Client: The target is a type VI secretion protein from Enterobacterales, possibly one domain of it: MRVSAKSEYSAEQYIKNYALSVCVAKGYNSKEVKDDASAAARGYLEFGDYPLAAHSAVRKVVDEFLAKTYSSQSGEPMTLAKCIDVYHSAELGKIVKQYKGKEDG

The starting design is an 87-residue minibinder: LLALGNQAFRAIKNRDPKRAMELIKEFAAELKRRFGINDLDARVRSLQREVDAGDPAALPMLLRSQVRYAAALETSATIFDPDFPNQ

Folding the sequences together gives this model.
């Protein structure tokens, strides 16, 4: 029997969490952040149900969002805002819909 | 690497664990060659022993889990540039 405070996500939540984690891992330059977010992304892929092709498509969407220019009055790069935008994006939603119920192979 | 993963999943679905194991090794070797990733070596040896010992009911799930774990490591490689594992 498995018990945890947040032990399971739906398949859709896993791939959206993967998208967020990859975005943070790619968008930040600190080794600490990249290692932590990378480990999270690996876990969400490993435990999720969406096919590998969906994850490849997610990485492309993440790259597109990270390439955008966001303005900040104080000059901040706004990486976190980009990653939150990826999570809620129509582009990610399209991938989730396209691959729902699809299998690897 | 997506093609290798998909071929391994197909071999698993076709109940061909020896072919699946060959493809998993090829995936692991490619990760090692391109990105210096060695994290799979012990797991591949352990999985090979399970394949050799027979065909338990859990073998298809074990093989699938290994392919997804390899793909998870590929995610790390894409995050850290082509110069990975310089980090």
């Amino acid at each position: 029997m498995r018990v945890s405070a947040k032990s399971e996500y739906s398949a859709e939540q896993y791939i959206k969490n993967y998208a967020l984690s990859v975005c943070v891992a790619k968008g930040y330059n600190s080794k600490e952040v990249k290692d932590d977010a990378s480990a999270a992304a690996r876990g969400y892929l490993e435990f999720g149900d969406y096919p590998l092709a969906a994850h490849s498509a997610v990485r492309k969407v993440v790259d597109e969002f990270l390439a955008k220019t966001y303005s900040s009055q104080s000059g901040e790069p706004m990486t976190l805002a980009k990653c939150i935008d990826v999570y809620h994006s129509a582009e990610l939603g399209k991938i989730v819909k396209q691959y729902k119920g699809k299998e690897d192979g | 690497l997506l093609a290798l993963g998909n071929q391994a999943f197909r071999a698993i679905k076709n109940r061909d664990p020896k072919r699946a194991m060959e493809l998993i090794k090829e995936f692991a070797a490619e990760l090692k060659r391109r990105f210096g990733i060695n994290d799979l070596d012990a797991r591949v040896r352990s999985l090979q022993r399970e394949v050799d010992a027979g065909d338990p009911a859990a073998l298809p799930m074990l093989l699938r889990s290994q392919v997804r774990y390899a793909a998870a490591l590929e995610t790390s490689a894409t995050i850290f540039d082509p110069d990975f594992p310089n980090q």

Where do they meet?

Consultant: Mostly along the binder's helix 4. Its R68 hydrogen-bonds to the backbone of target L45, G48 and Y50 and forms a salt bridge with target D104. The following turns lie against target L52, R42, Y18, A25, S38 and K34. Binder helix 1 also reaches target L52 and the target's C-terminal tail. All structures and binding changes here are computed, and none is confirmed by measurement.

Client: Call the best design so far the template. The first mutant changes Y to F at position 69, in helix 4, where the tyrosine rests against target E46. How would you characterise the impact on the bound state?

Consultant: It is predicted to be essentially unaltered, so the template stays. F69 only grazes target E46, and the hydroxyl seems to matter little in this setting.

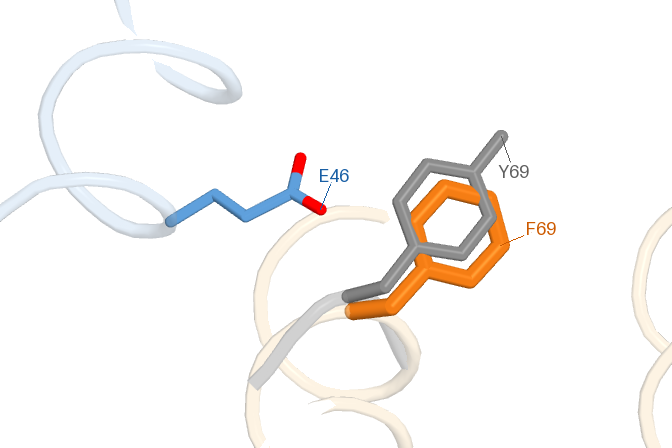
Y to F at position 69 beside target E46, with the old side chain gray, the new one orange and target residues blue. These views use one predicted model apiece and draw its polar contacts as dashes; only those that persist from model to model count as bonds in the text.

Client: Binder F80, at the far end of that helix, leans on target K34. Give a verdict on F to H at position 80: tighter, looser or the same?

Consultant: About the same in the model, and the edit is not adopted. H80 still lies against target K34, which suggests that one flat ring can stand in for another.

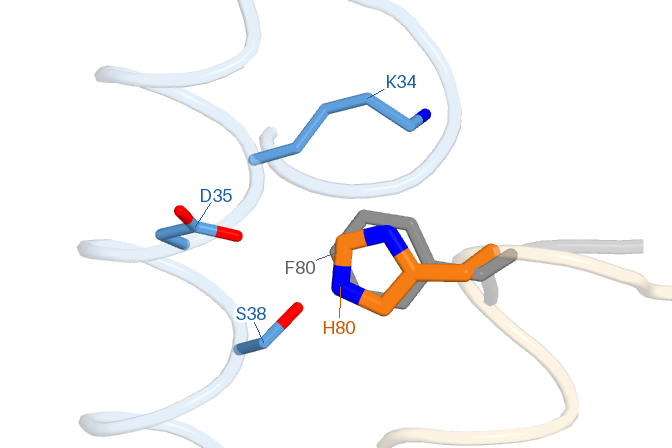
F to H at position 80, with target K34, D35 and S38.

Client: In helix 4, binder T75 touches target Y18 and hydrogen-bonds to it. What is the net effect of T to V at position 75?

Consultant: A predicted gain in binding, and this mutant becomes the template. V75 sits against target R59. Binder R64, S65 and R68 gain hydrogen bonds around target E46 and G48, while binder L2 and I79 lose some packing. Valine keeps threonine's branched shape with a methyl in place of the hydroxyl, which may suit the carbon stretch of the target arginine.

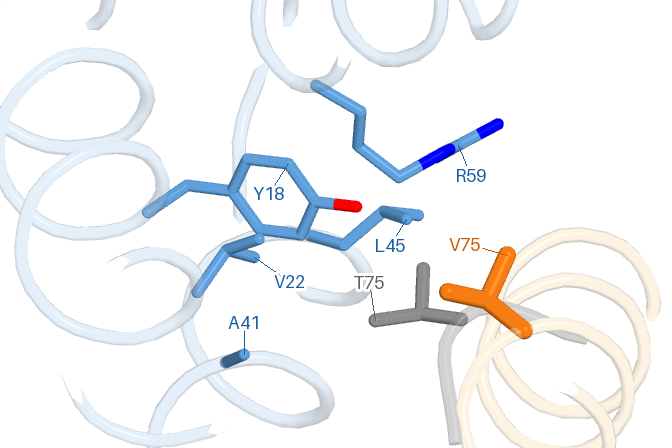
T to V at position 75, with target Y18, V22, L45 and R59.

Client: Binder R64, also in helix 4, now bonds to the backbone of target G48 and pairs with target D49. Suppose someone changes R to N at position 64. Is that an upgrade?

Consultant: No, a predicted downgrade, so R64 stays. N64 finds no lasting partner, and the bond from binder S65 to target E46 goes too. Asparagine is uncharged and probably too short to reach that target loop.

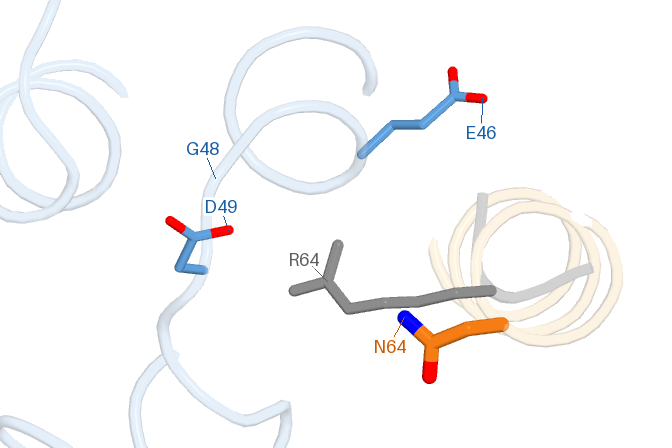
R to N at position 64, with target E46, G48 and D49.

Client: Next come V to Q at position 67, in helix 4, and N to K at position 86, in the binder's tail. Neither old residue has a steady hold on the target. Keep or toss?

Consultant: Keep; predicted binding improves greatly, making this the template. Q67 lies against target L52, while K86 has no consistent partner. The binder shifts, so its G36 backbone bonds to target K31 and its D39 and L40 meet target R42. Binder F9 loses its packing and R64 its bond to target G48. The new seating may explain the gain, but neither edit can be credited alone.

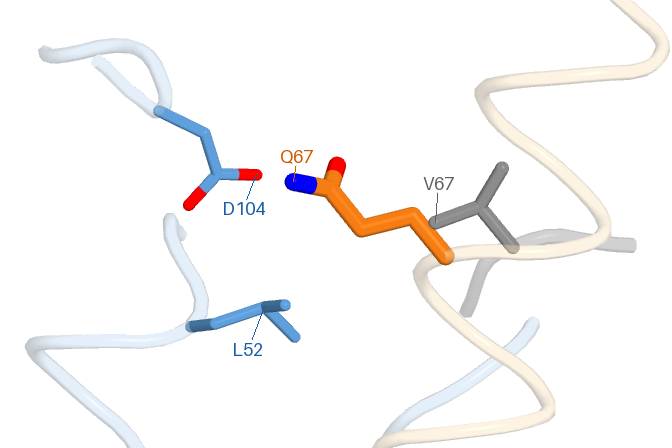
V to Q at position 67, with target L52 and D104.

Client: Binder F80 now covers target K34 and D35. What does F to N at position 80 do to the bound state?

Consultant: It is strongly destabilised in the prediction, and F80 stays. No reliable pose emerges, so there are no new contacts to read. A small polar amide probably cannot replace the ring's broad packing surface.

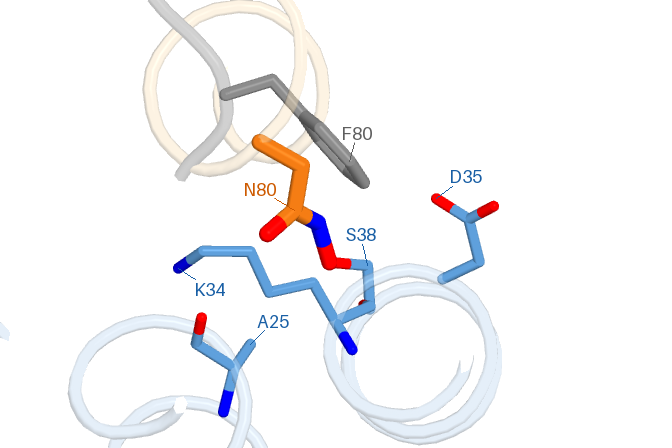
F to N at position 80, with target A25, K34, D35 and S38.

Client: In helix 4, binder A71 sits against target L52. Your verdict on A to L at position 71: tighter, looser or the same?

Consultant: Much looser, by prediction, so the alanine is retained. The binder cannot be placed with confidence. I infer that the helix passes close enough to target L52 for a methyl to fit where leucine crowds it.

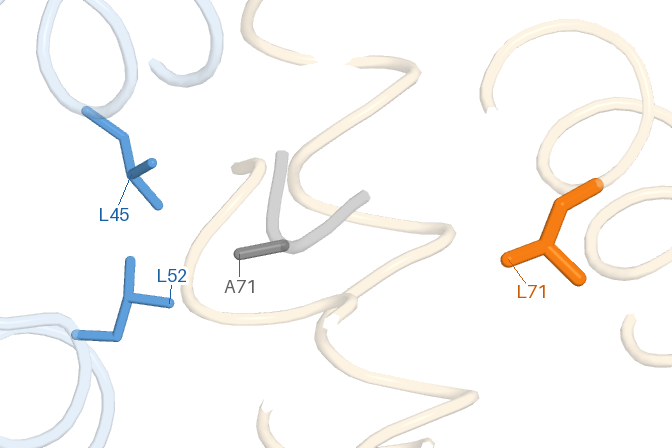
A to L at position 71, laid onto the template's pose, with target L45 and L52.

Client: The binder's loop residue G36 bonds to target K31 through its backbone, and T78 in helix 4 just brushes target K26 and R59. What is the net effect of G to W at position 36 with T to D at position 78?

Consultant: A large predicted loss, leaving the template unchanged. The pose is uncertain. Tryptophan may be too bulky for the loop, and aspartate is a poor helix former, but their effects cannot be separated.

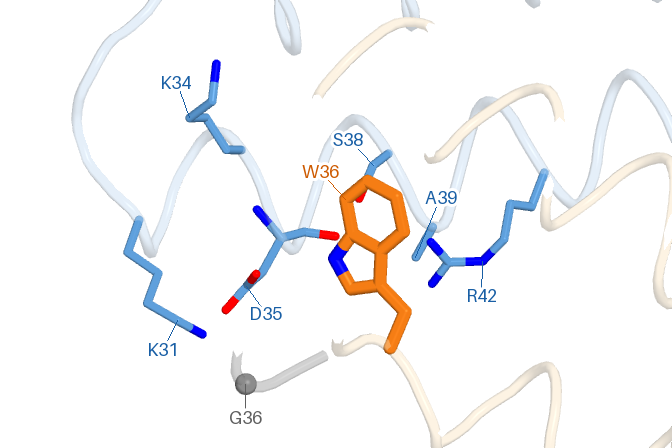
G to W at position 36, laid onto the template's pose, with target K31, D35 and R42.

Client: Suppose the same two residues change differently: G to Q at position 36 and T to Q at position 78. Would that be an upgrade?

Consultant: No, a steep computed downgrade, and both edits are dropped. Again there is no dependable pose. Both mutants remove glycine, hinting that the loop needs its backbone freedom, though both also alter position 78.

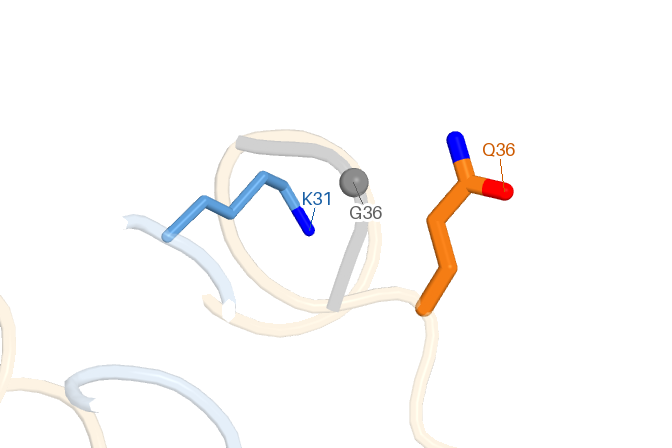
G to Q at position 36, laid onto the template's pose, with target K31.

Client: Binder Y69 still rests on target E46. Y to F at position 69, on the present template: keep or toss?

Consultant: Toss; predicted binding worsens sharply. F69 still touches target E46, but binder Q67 leaves target L52, binder R43 loses its packing on target E46, and the bond to target K31 passes from binder G36 to F35. The local contact does not explain the loss, though the hydroxyl may help sustain the shifted pose. An edit that is neutral on one template can be costly on another.

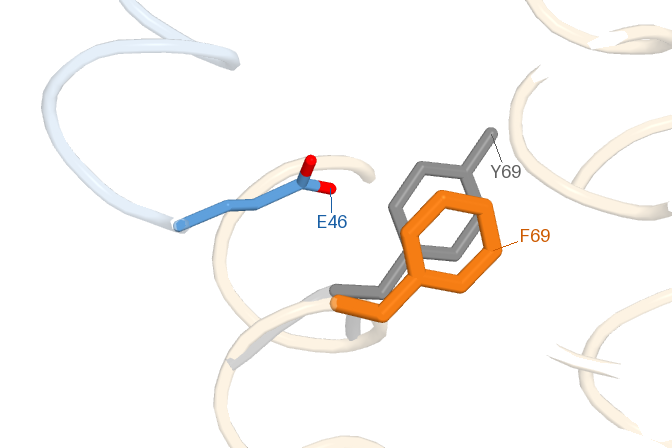
Y to F at position 69, with target E46.

Client: In helix 4, binder E74 skims target R59, and I79 nestles against target A25 and S38. How do E to Q at position 74 and I to E at position 79 affect the bound state?

Consultant: The model has it greatly destabilised, so the template stands. No trustworthy pose results. Pressing a charge against small, uncharged target residues is a plausible cost, but the edit at position 74 may contribute.

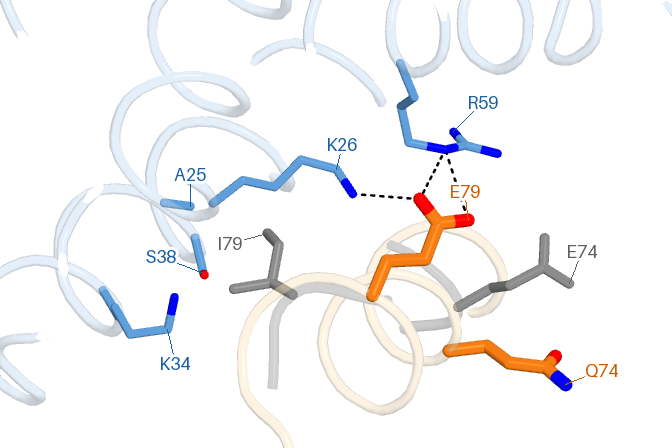
I to E at position 79 and E to Q at position 74, with target A25, S38 and R59.

Client: The binder's loop residue D39 forms a salt bridge with target R42, and its Q67 touches target L52. D to L at position 39 with Q to R at position 67: tighter, looser or the same?

Consultant: Predicted to be far looser, so neither is kept. The pose is unresolved. One edit removes a charge pair and the other brings a charge near a leucine, and either could hurt.

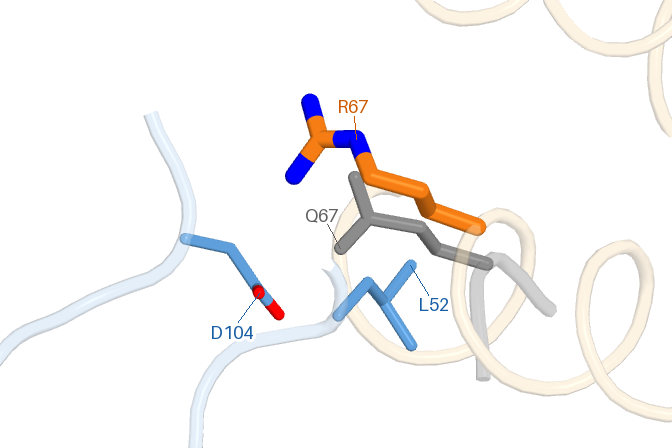
Q to R at position 67, with target L52 and D104.

Client: What is the net effect of Q to F at position 67 alone, at that contact with target L52?

Consultant: A large loss in modelled binding, so Q67 remains. There is no convincing pose. A greasy neighbour does not guarantee room for a ring, and phenylalanine may be too wide and rigid where glutamine can bend.

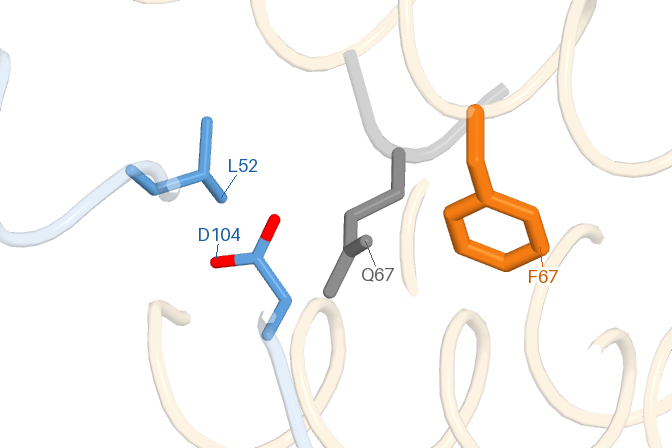
Q to F at position 67, with target L52 and D104.

Client: Suppose someone makes A to K at position 71, where alanine meets target L52, and F to I at position 80, where the ring meets target K34 and D35. An upgrade?

Consultant: No, a major predicted downgrade, and it is discarded. The binder shifts, and neither new residue holds on to the target. Between them, binder V75 and I79 come away from target Y18 and S38 respectively. Changing both ends of this stretch seems to unseat it, with neither edit isolated as the cause.

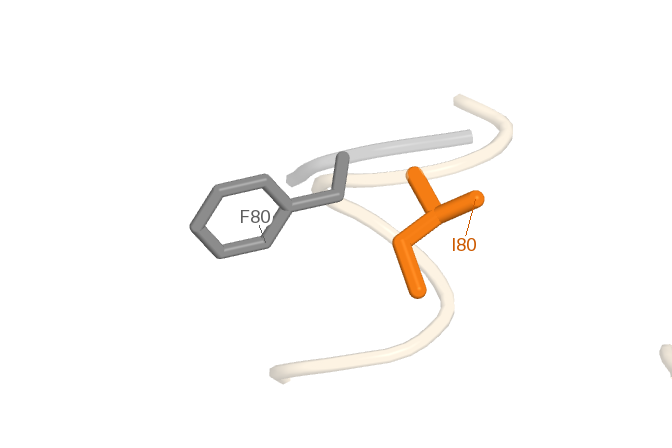
F to I at position 80, with the template laid onto the mutant's pose and no target residues drawn.

Client: In helix 4, binder A72 abuts target R42, and I79 lies on target A25 and S38. A to M at position 72 with I to D at position 79: keep or toss?

Consultant: Toss; binding is expected to be much weaker. The model settles on no clear pose. As with glutamate, an acid may be unwelcome at position 79, but methionine could also crowd target R42.

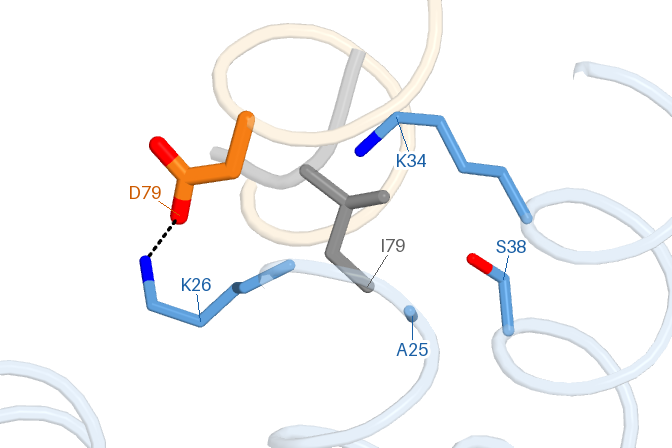
I to D at position 79, with target A25, K26, K34 and S38.

Client: Binder D39 pairs with target R42, and binder Y69 lies on target E46. How would you characterise the bound state after D to L at position 39 and Y to I at position 69?

Consultant: Heavily destabilised, as computed, so the template holds. L39 touches target R42 without the salt bridge, and I69 scarcely reaches target E46. Binder G36 and L40 lose their contacts, and binder R68 loses its bond to target E46. Both the missing charge and the missing ring could be responsible.

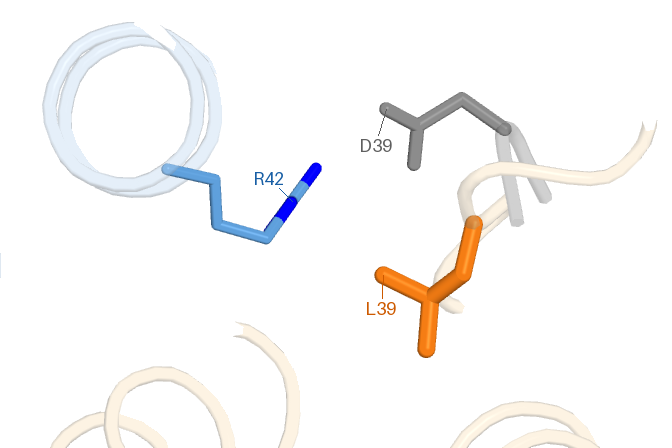
D to L at position 39 beside target R42, with the template laid onto the mutant's pose.

Client: And your verdict on D to T at position 39 alone, at that same salt bridge?

Consultant: Far looser in the prediction, so D39 stays. No pose is credible. This mutant isolates the position, and it suggests that a small polar group is not enough: target R42 appears to need a negative partner.

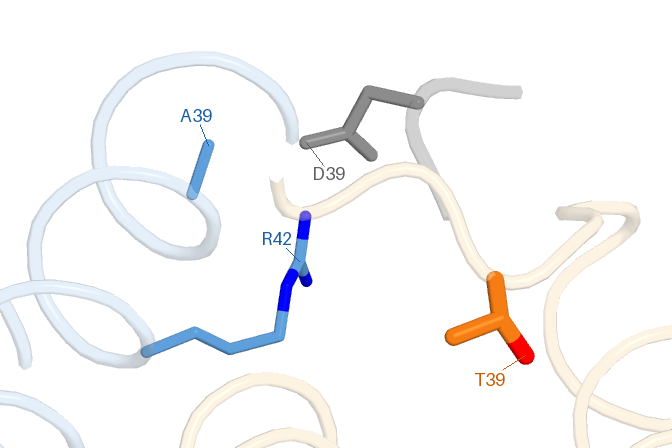
D to T at position 39, laid onto the template's pose, with target A39 and R42.

Client: Binder R68 bonds to the backbone of target L45, E46, G48 and Y50, touches target L52 and pairs with target D104. Like binder Y69, it also rests on target E46. What is the net effect of R to N at position 68 with Y to A at position 69?

Consultant: A severe predicted loss, and neither edit is taken. The binder's placement is unreliable. Asparagine presumably cannot span arginine's network of bonds, although removing the tyrosine ring may be costly in itself.

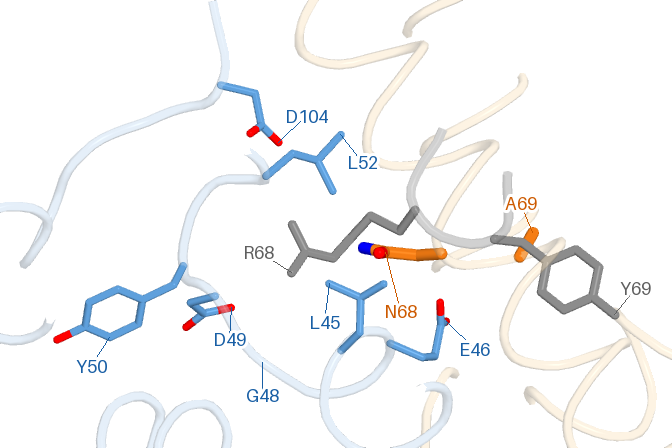
R to N at position 68 and Y to A at position 69, with target L45, E46, G48, Y50 and D104.

Client: Binder L40, in helix 3, leans on target R42, and binder V75 now contacts target Y18 and R59. Would L to F at position 40 with V to N at position 75 be an upgrade?

Consultant: No, a large modelled downgrade, so the template is unchanged. The pose is in doubt. The ring may crowd target R42, or asparagine may be too polar for valine's place; the pair does not tell us which.

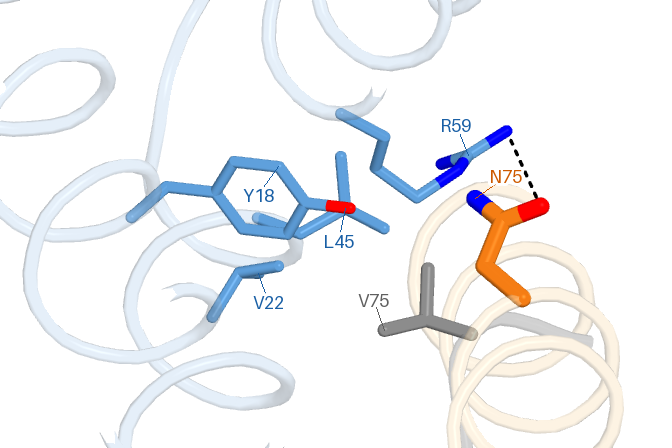
V to N at position 75, with target Y18, V22, L45 and R59.

Client: Which design comes out best overall?

Consultant: The one carrying T to V at position 75, V to Q at position 67 and N to K at position 86. It is predicted to bind far better than the start, with a confidently modelled interface. Its sequence is: LLALGNQAFRAIKNRDPKRAMELIKEFAAELKRRFGINDLDARVRSLQREVDAGDPAALPMLLRSQQRYAAALEVSATIFDPDFPKQ

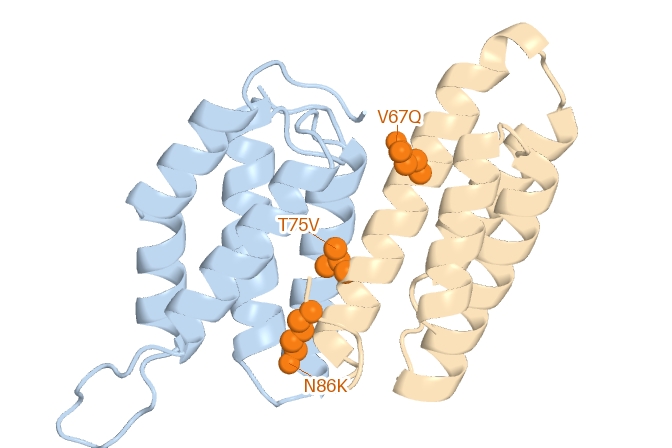
The whole final complex, with the target pale blue, the binder pale orange and side chains that differ from the start as orange spheres.

Client: So what does this target want from a binder?

Consultant: The predictions favor a closely fitted helix 4. Binder R68 ties into the target backbone between L45 and Y50 and pairs with target D104, flanked by a flexible Q67 on target L52 and Y69, hydroxyl included, on target E46. Small alanines at 71 and 72 follow. Then come nonpolar groups: V75 against target Y18 and R59, I79 against target A25 and S38, and a ring at 80 against target K34 and D35. A second grip comes from binder G36 at target K31, and from the acidic D39 and neighbouring L40 at target R42.

Single edits argue against asparagine at 64 or 80, phenylalanine at 67, leucine at 71 and threonine at 39, and against removing the hydroxyl at 69 in the final pose. Paired edits warn less firmly against replacing G36, shortening R68, enlarging A72, or putting an amide at 75 or an acid at 79.